# A two-helix minibinder against a Vibrio AsnC-family regulator

A phenylalanine on one of the target's helices presented its aromatic ring to the binder, with a methionine and an aspartate about a turn away. The target was an AsnC-family transcriptional regulator from Vibrio, possibly a single domain of it, and the binder had 64 residues. All structures and binding outcomes described here were computed, not measured.

Target sequence: MEKVEEAGYIDGYRALLNRKKLGIQISSFTLITMGNHEEESTLPFEEFAKETEWIVMCHCISGGADYMVHLVAKDMDEFFERISSLRRIKGVSGLQSNISVKEIKSGTQMPLS

Starting binder: DAMLIMRIRYLESFRAQLEEKLRVARSRPPTEDNRRYIRTLEEILAMVRAAYARAMAEYRRRNQ

In silico complex, binder last:
Amino acid sequence: MEKVEEAGYIDGYRALLNRKKLGIQISSFTLITMGNHEEESTLPFEEFAKETEWIVMCHCISGGADYMVHLVAKDMDEFFERISSLRRIKGVSGLQSNISVKEIKSGTQMPLS
Amino acid sequence: DAMLIMRIRYLESFRAQLEEKLRVARSRPPTEDNRRYIRTLEEILAMVRAAYARAMAEYRRRNQ
Repeated sequence: MEKVEEAGYIDGYRALLNRKKLGIQISSFTLITMGNHEEESTLPFEEFAKETEWIVMCHCISGGADYMVHLVAKDMDEFFERISSLRRIKGVSGLQSNISVKEIKSGTQMPLS
Repeated sequence: DAMLIMRIRYLESFRAQLEEKLRVARSRPPTEDNRRYIRTLEEILAMVRAAYARAMAEYRRRNQ
């Protein structure tokens, strides 16, 4: 008899952390546009995203922008410091940030059916 | 100065959008979900207003 875990459907377990108890008051979704799409330009950005703890999610996306970054900050001052860090990465030509004002659904779960 | 000006423009935009969302939320029935949303908007707006005041004070200081 095979459990869901033994069949490999569960890729792991994660705790949902209370953002406000961690002192995080700003959550934003930032669209990044690159000036060109050569690896020389995109790899530095992707490596920065992999290494940076306050970037909690990053995807290369289709459309007018090249990446979507989910980032967090303690307050607005730290938020703008972090936005500035992204803007200074080689190859970044544009940046559009939107602050999350309501979390309708927590978002790491996959549908089972 | 370019980064500070950019910050001020973002803060003005965030403030305007939050004020509009707050106006709309306040026009809705007072469910508990809506009351919580209003409180969250008010908290974020307060942070934005405080950051704007600090950014403007810095801008004025640099342009003395």

In the starting model, the binder's first helix lay against target Phe79, Phe80 and Arg87. Its second helix reached target Gln25, Ile26 and the loop bearing Val101 and Lys102, and both helices met target Met76. Each round mutated the parent sequence, meaning the best design so far, and was compared with it. All mutations were in the binder.

## The helical patch around Met76 and Phe80

In round 1, Val48Arg and Arg54Lys together were predicted to impair binding. On the second helix, Val48 had rested against target Met76, while Arg54 formed a salt bridge with Asp77. The mutant could not be placed reliably on the target. Lysine kept the positive charge, so arginine at a hydrophobic contact seemed the likelier cause, though the two were not separated.

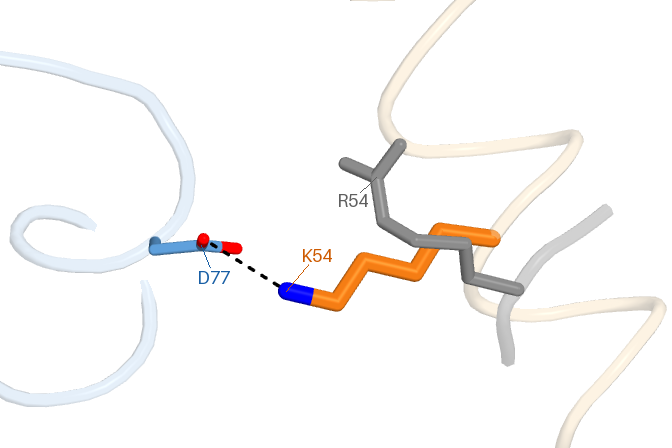
Arg54Lys near target Asp77, with the old side chain in gray, the new one in orange and target residues in blue. Dashes in these pictures mark polar contacts in a single prediction; the description keeps to bonds found in a majority of the models.

Round 2 combined Met3Tyr, Arg7Lys and Tyr10Met on the first helix, for a predicted gain. Tyr3 kept the methionine's contacts with target Ser84 and Arg87 and added a hydrogen bond to the Phe80 backbone. Lys7 lay against Phe80, as the arginine had. Met10 gave up the tyrosine's hydrogen bond to the Leu95 backbone but touched Phe79 as well as Phe80, and binder Phe14 gained contact with Ser97. A flexible, nonpolar methionine may have suited the paired rings, but credit could not be divided. All three mutations entered the parent sequence.

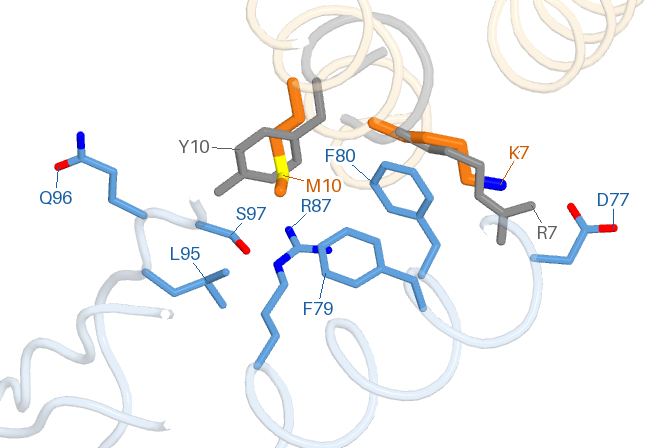
Tyr10Met and Arg7Lys with target Asp77, Phe79, Phe80 and Arg87.

Round 3 introduced Ala2Gly, Met47Phe and Val48Asp, and the predicted loss was large. Ala2 had only grazed target Arg87, whereas Met47 had lain against Gln25 and Ile26, and Val48 against Met76. No dependable complex emerged. Burying an aspartate beside methionine could have been costly, as could the rigid ring at position 47.

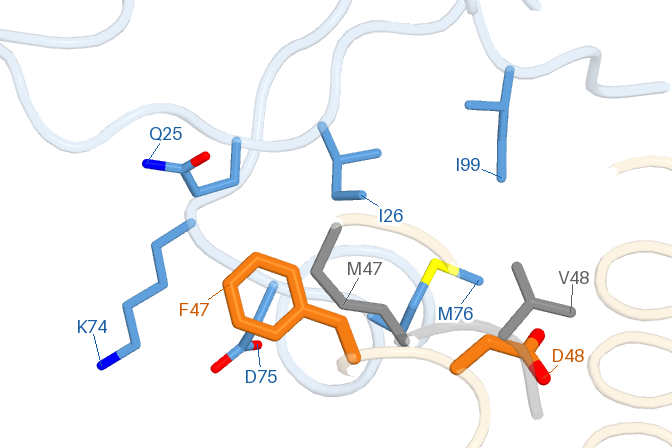
Met47Phe and Val48Asp with target Gln25, Ile26 and Met76.

## The strand and loop from Ile99 to Lys102, and their neighbors

With Lys7Gln, Lys21Gln and Ile44Val, the design of round 4 ranked lower. Gln7 still met target Phe80, but Gln21 scarcely reached Val101, which the lysine had contacted. Shortening Ile44 on the second helix preserved contact with Ile99 and lost that with Val101. Although binder Thr40 now touched Val101, thinner coverage of this nonpolar residue may have explained the result.

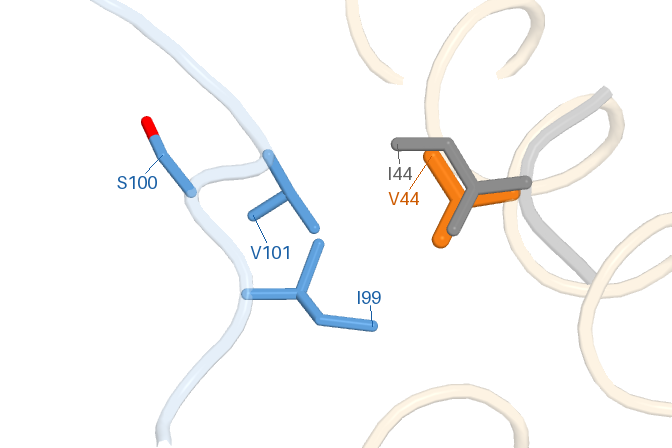
Ile44Val beside target Ile99, Ser100 and Val101.

In round 5, Tyr3Met, Leu11Ser and Met47Phe were predicted to bind far worse as a set. They replaced the hydrogen-bonding tyrosine, a leucine against target Phe80 and the methionine against Gln25 and Ile26. The binding arrangement became uncertain, leaving individual effects unresolved, although Met47Phe had now appeared in two large losses.

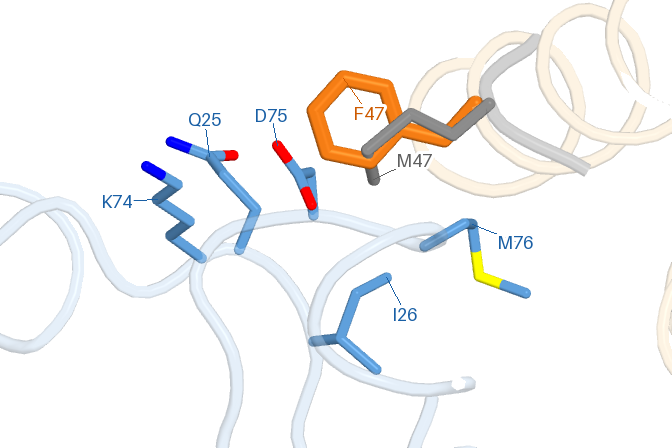
Met47Phe near target Gln25, Ile26 and Met76.

Phe14Gln and Met47Lys, paired in round 6, were predicted to be severely damaging. From the first helix, Phe14 had spanned target Met76, Phe79, Ser97 and Ile99, linking the helical patch to the strand. Both mutations put polar groups where nonpolar side chains had been, which plausibly explained the absence of a reliable complex.

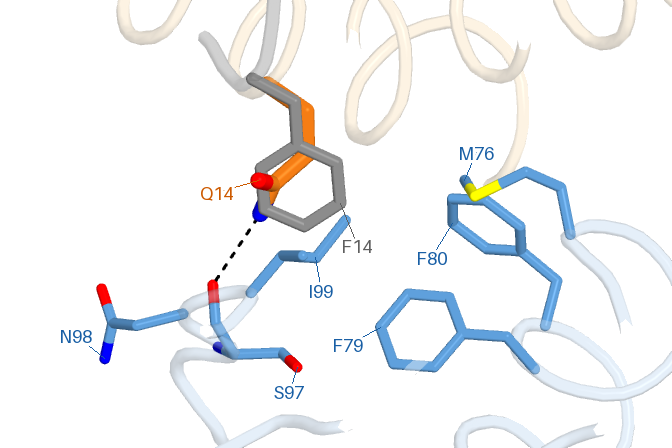
Phe14Gln with target Met76, Phe79, Ser97 and Ile99.

Round 7 tested Leu41Phe alone, which was predicted to impair binding greatly. Leu41, on the second helix, had rested on target Val101, and its replacement left the binder without a well-defined position. Since phenylalanine is also hydrophobic, size or shape was the probable difficulty.

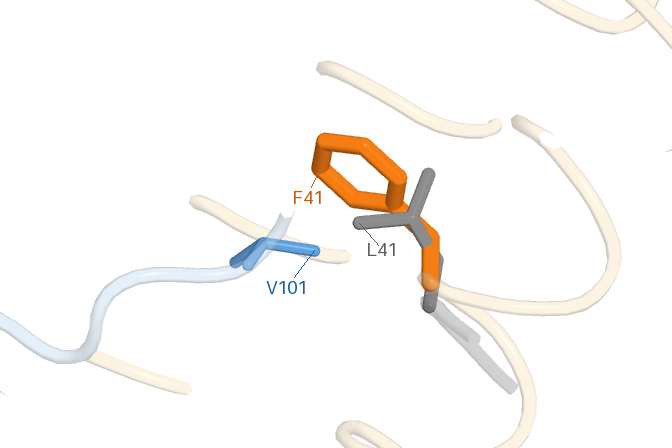
Leu41Phe beside target Val101.

## The flanks of Met76

The single mutation of round 8, Leu11Glu, brought a large predicted loss. Unlike the leucine, which touched target Phe80, the glutamate made no lasting contact. Binder Lys7 gained a salt bridge with Asp77, but Tyr3 lost its hydrogen bond to the Phe80 backbone. A negative charge was probably ill suited to the edge of this nonpolar patch.

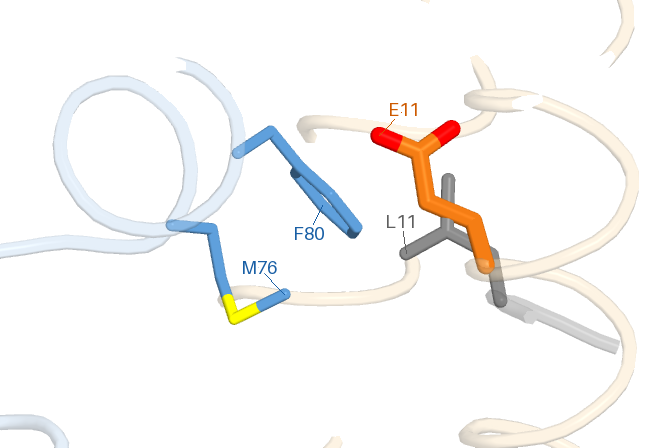
Leu11Glu near target Met76 and Phe80.

Met47Lys by itself ranked lower in round 9. The lysine retained contact with target Gln25 but lost Ile26, suggesting that methionine's nonpolar tip suited the isoleucine better. The loss was milder than in round 6, implicating Phe14Gln in that result.

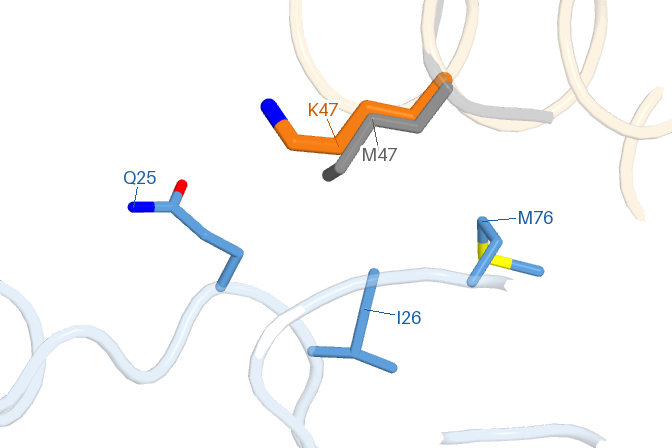
Met47Lys with target Gln25, Ile26 and Met76.

Round 10 paired Phe14Leu with Met47Lys and was predicted to bind much worse. No trustworthy complex was obtained, whereas Met47Lys alone had kept one. Hydrophobicity at position 14 therefore seemed insufficient: the broad ring was probably needed to reach from target Met76 and Phe79 to the strand.

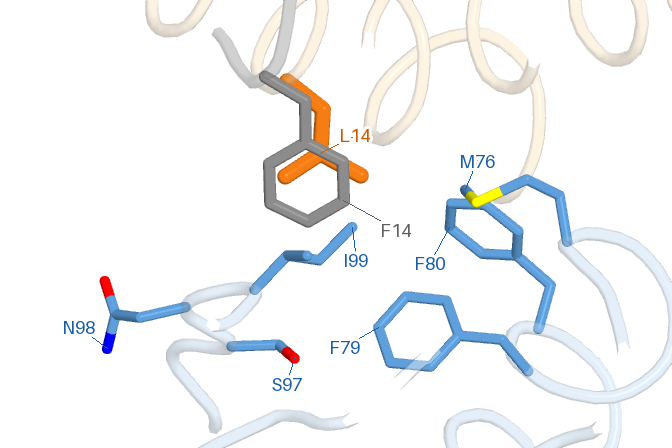
Phe14Leu with target Met76, Phe79, Ser97 and Ile99.

In round 11, Leu11Ser alone was predicted to improve binding. The serine hardly touched target Phe80, but binder Tyr3 and Met6 now lay against that residue, and the Tyr3 hydrogen bond moved from the backbone of Phe80 to that of Glu81. A small, neutral residue may have let the helix settle without the charge that glutamate brought. Ser11 joined the parent sequence, and the loss in round 5 now pointed toward that round's other mutations.

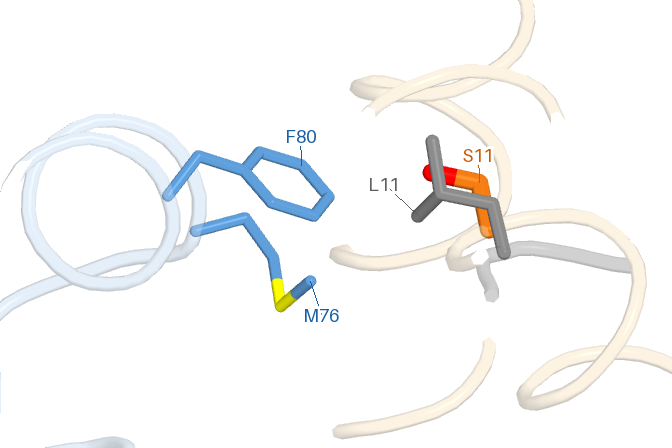
Leu11Ser near target Met76 and Phe80.

Tyr3Ile and Ala51Phe gave a predicted loss in round 12. Ile3 only brushed target Ser84, giving up the tyrosine's Phe80 contact and its hydrogen bond to Glu81. On the second helix, Phe51 extended the alanine's contact with Met76 to Asp77 and Phe80. Either these additions failed to compensate for the tyrosine, or the new ring itself crowded the site.

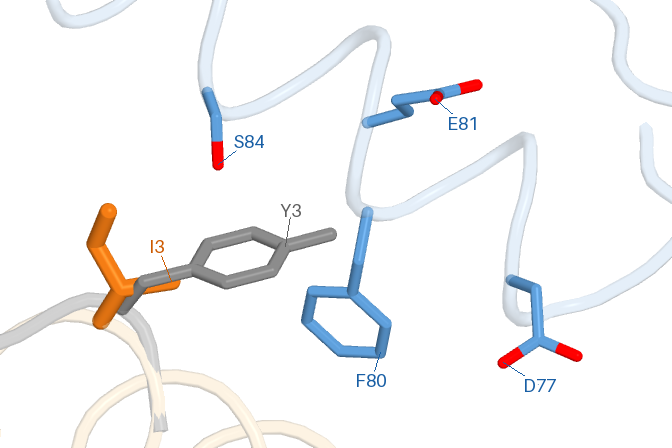
Tyr3Ile with target Phe80, Glu81 and Ser84.

## Around Val101 and Met76

Round 13 made Thr40Asp, which was predicted to be tolerated, with essentially no change in rank. On the second helix, the threonine had been in marginal contact with target Val101, and the aspartate had no persistent partner. The position appeared peripheral, and the parent sequence was retained.

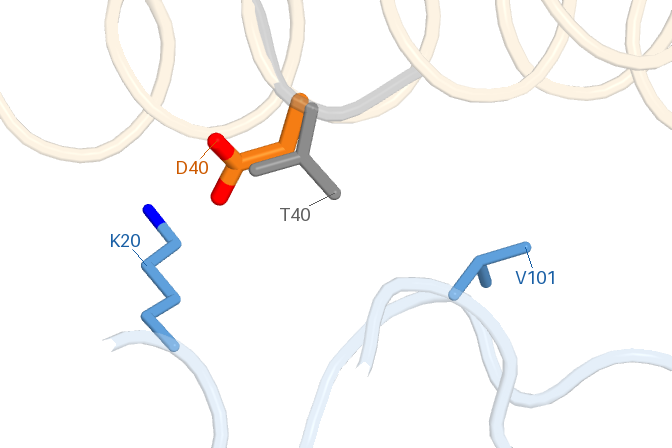
Thr40Asp near target Lys20 and Val101.

Val48Ala, in round 14, was predicted to bind worse. Alanine scarcely reached target Met76, and binder Phe14 lost its contact with Ser97. Together with the arginine and aspartate variants, this suggested that position 48 needed enough nonpolar bulk to cover the methionine.

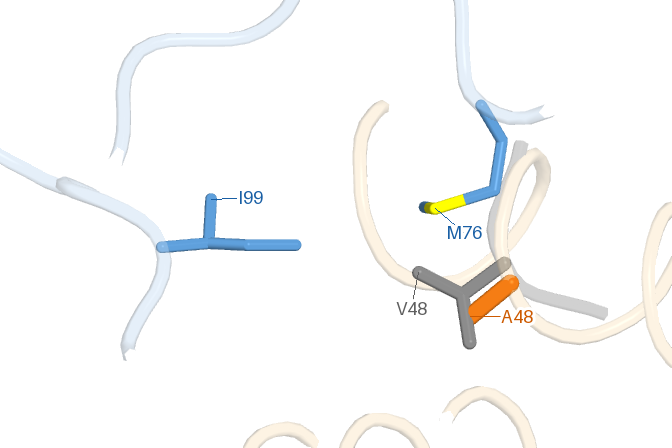
Val48Ala with target Met76 and Ile99.

Round 15 combined Met6Gln, Phe14Tyr and Leu41Glu, which were predicted to be highly damaging. Met6 had contacted target Phe80, Ile83 and Arg87, Phe14 had bridged helix and strand, and Leu41 had covered Val101. Each mutation added polarity at a largely nonpolar contact, and the complex could no longer be modelled with confidence. None could be blamed individually.

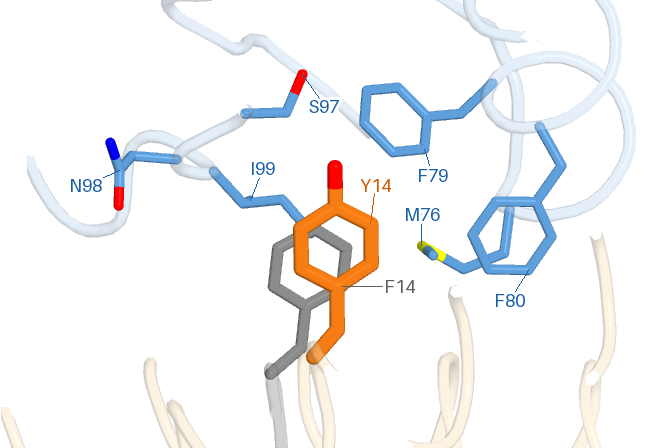
Phe14Tyr with target Met76, Phe79, Ser97 and Ile99.

In round 16, Arg15Ile and Tyr37His were predicted to be advantageous. Position 15, on the first helix, made no stable target contact before or after. His37, on the second, touched target Val101 and Lys102 as the tyrosine had, while binder Lys21 lost contact with Val101. These contacts did not explain the gain. Both mutations were kept.

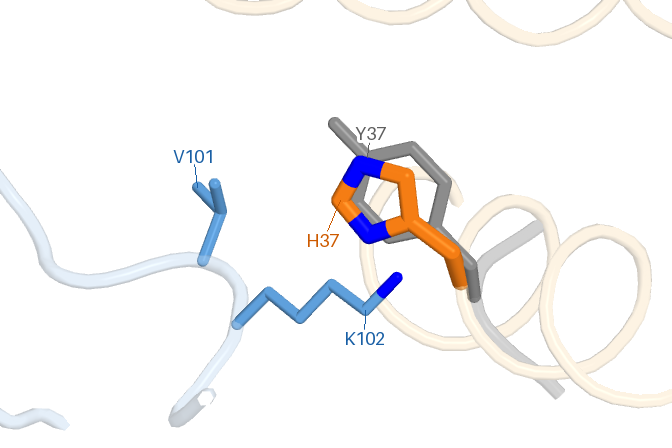
Tyr37His beside target Val101 and Lys102.

## The resulting interface

The best design carried Met3Tyr, Arg7Lys, Tyr10Met, Leu11Ser, Arg15Ile and Tyr37His. It was predicted to bind far better than the starting binder, through a confidently modelled interface.

Final binder: DAYLIMKIRMSESFIAQLEEKLRVARSRPPTEDNRRHIRTLEEILAMVRAAYARAMAEYRRRNQ

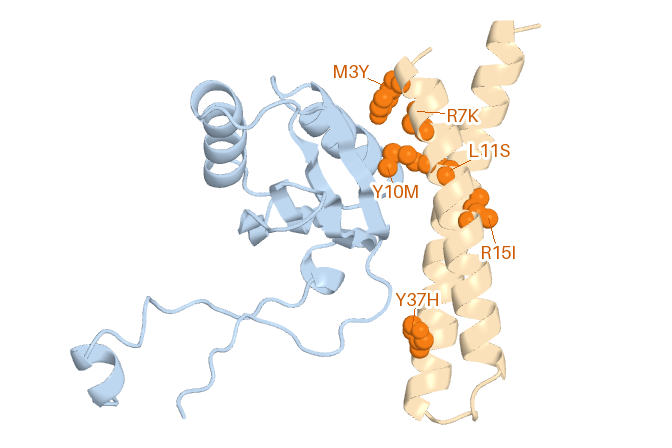
The final complex, with the target in pale blue, the binder in pale orange and side chains that differ from the start as orange spheres.

The predictions favored close, mostly nonpolar coverage of target Met76, Phe79, Phe80, Ile99 and Val101. On the binder's first helix, this meant phenylalanine at position 14 and a small, neutral residue at 11. Hydrogen-bonding Tyr3, Met6, Lys7 and Met10 surrounded target Phe80, although their separate contributions were not isolated.

On the second helix, the predictions favored leucine at 41 against target Val101, methionine at 47 against Ile26 and valine at 48 against Met76. Ile44, His37 and Ala51 completed the packing, while salt bridges from binder Asp33 to target Lys102 and from binder Arg54 to target Asp77 flanked it. The changes to avoid, on this computed evidence, were charge at positions 11, 47 or 48, an aromatic ring at 41, shrinking Val48 and, probably, replacing Phe14.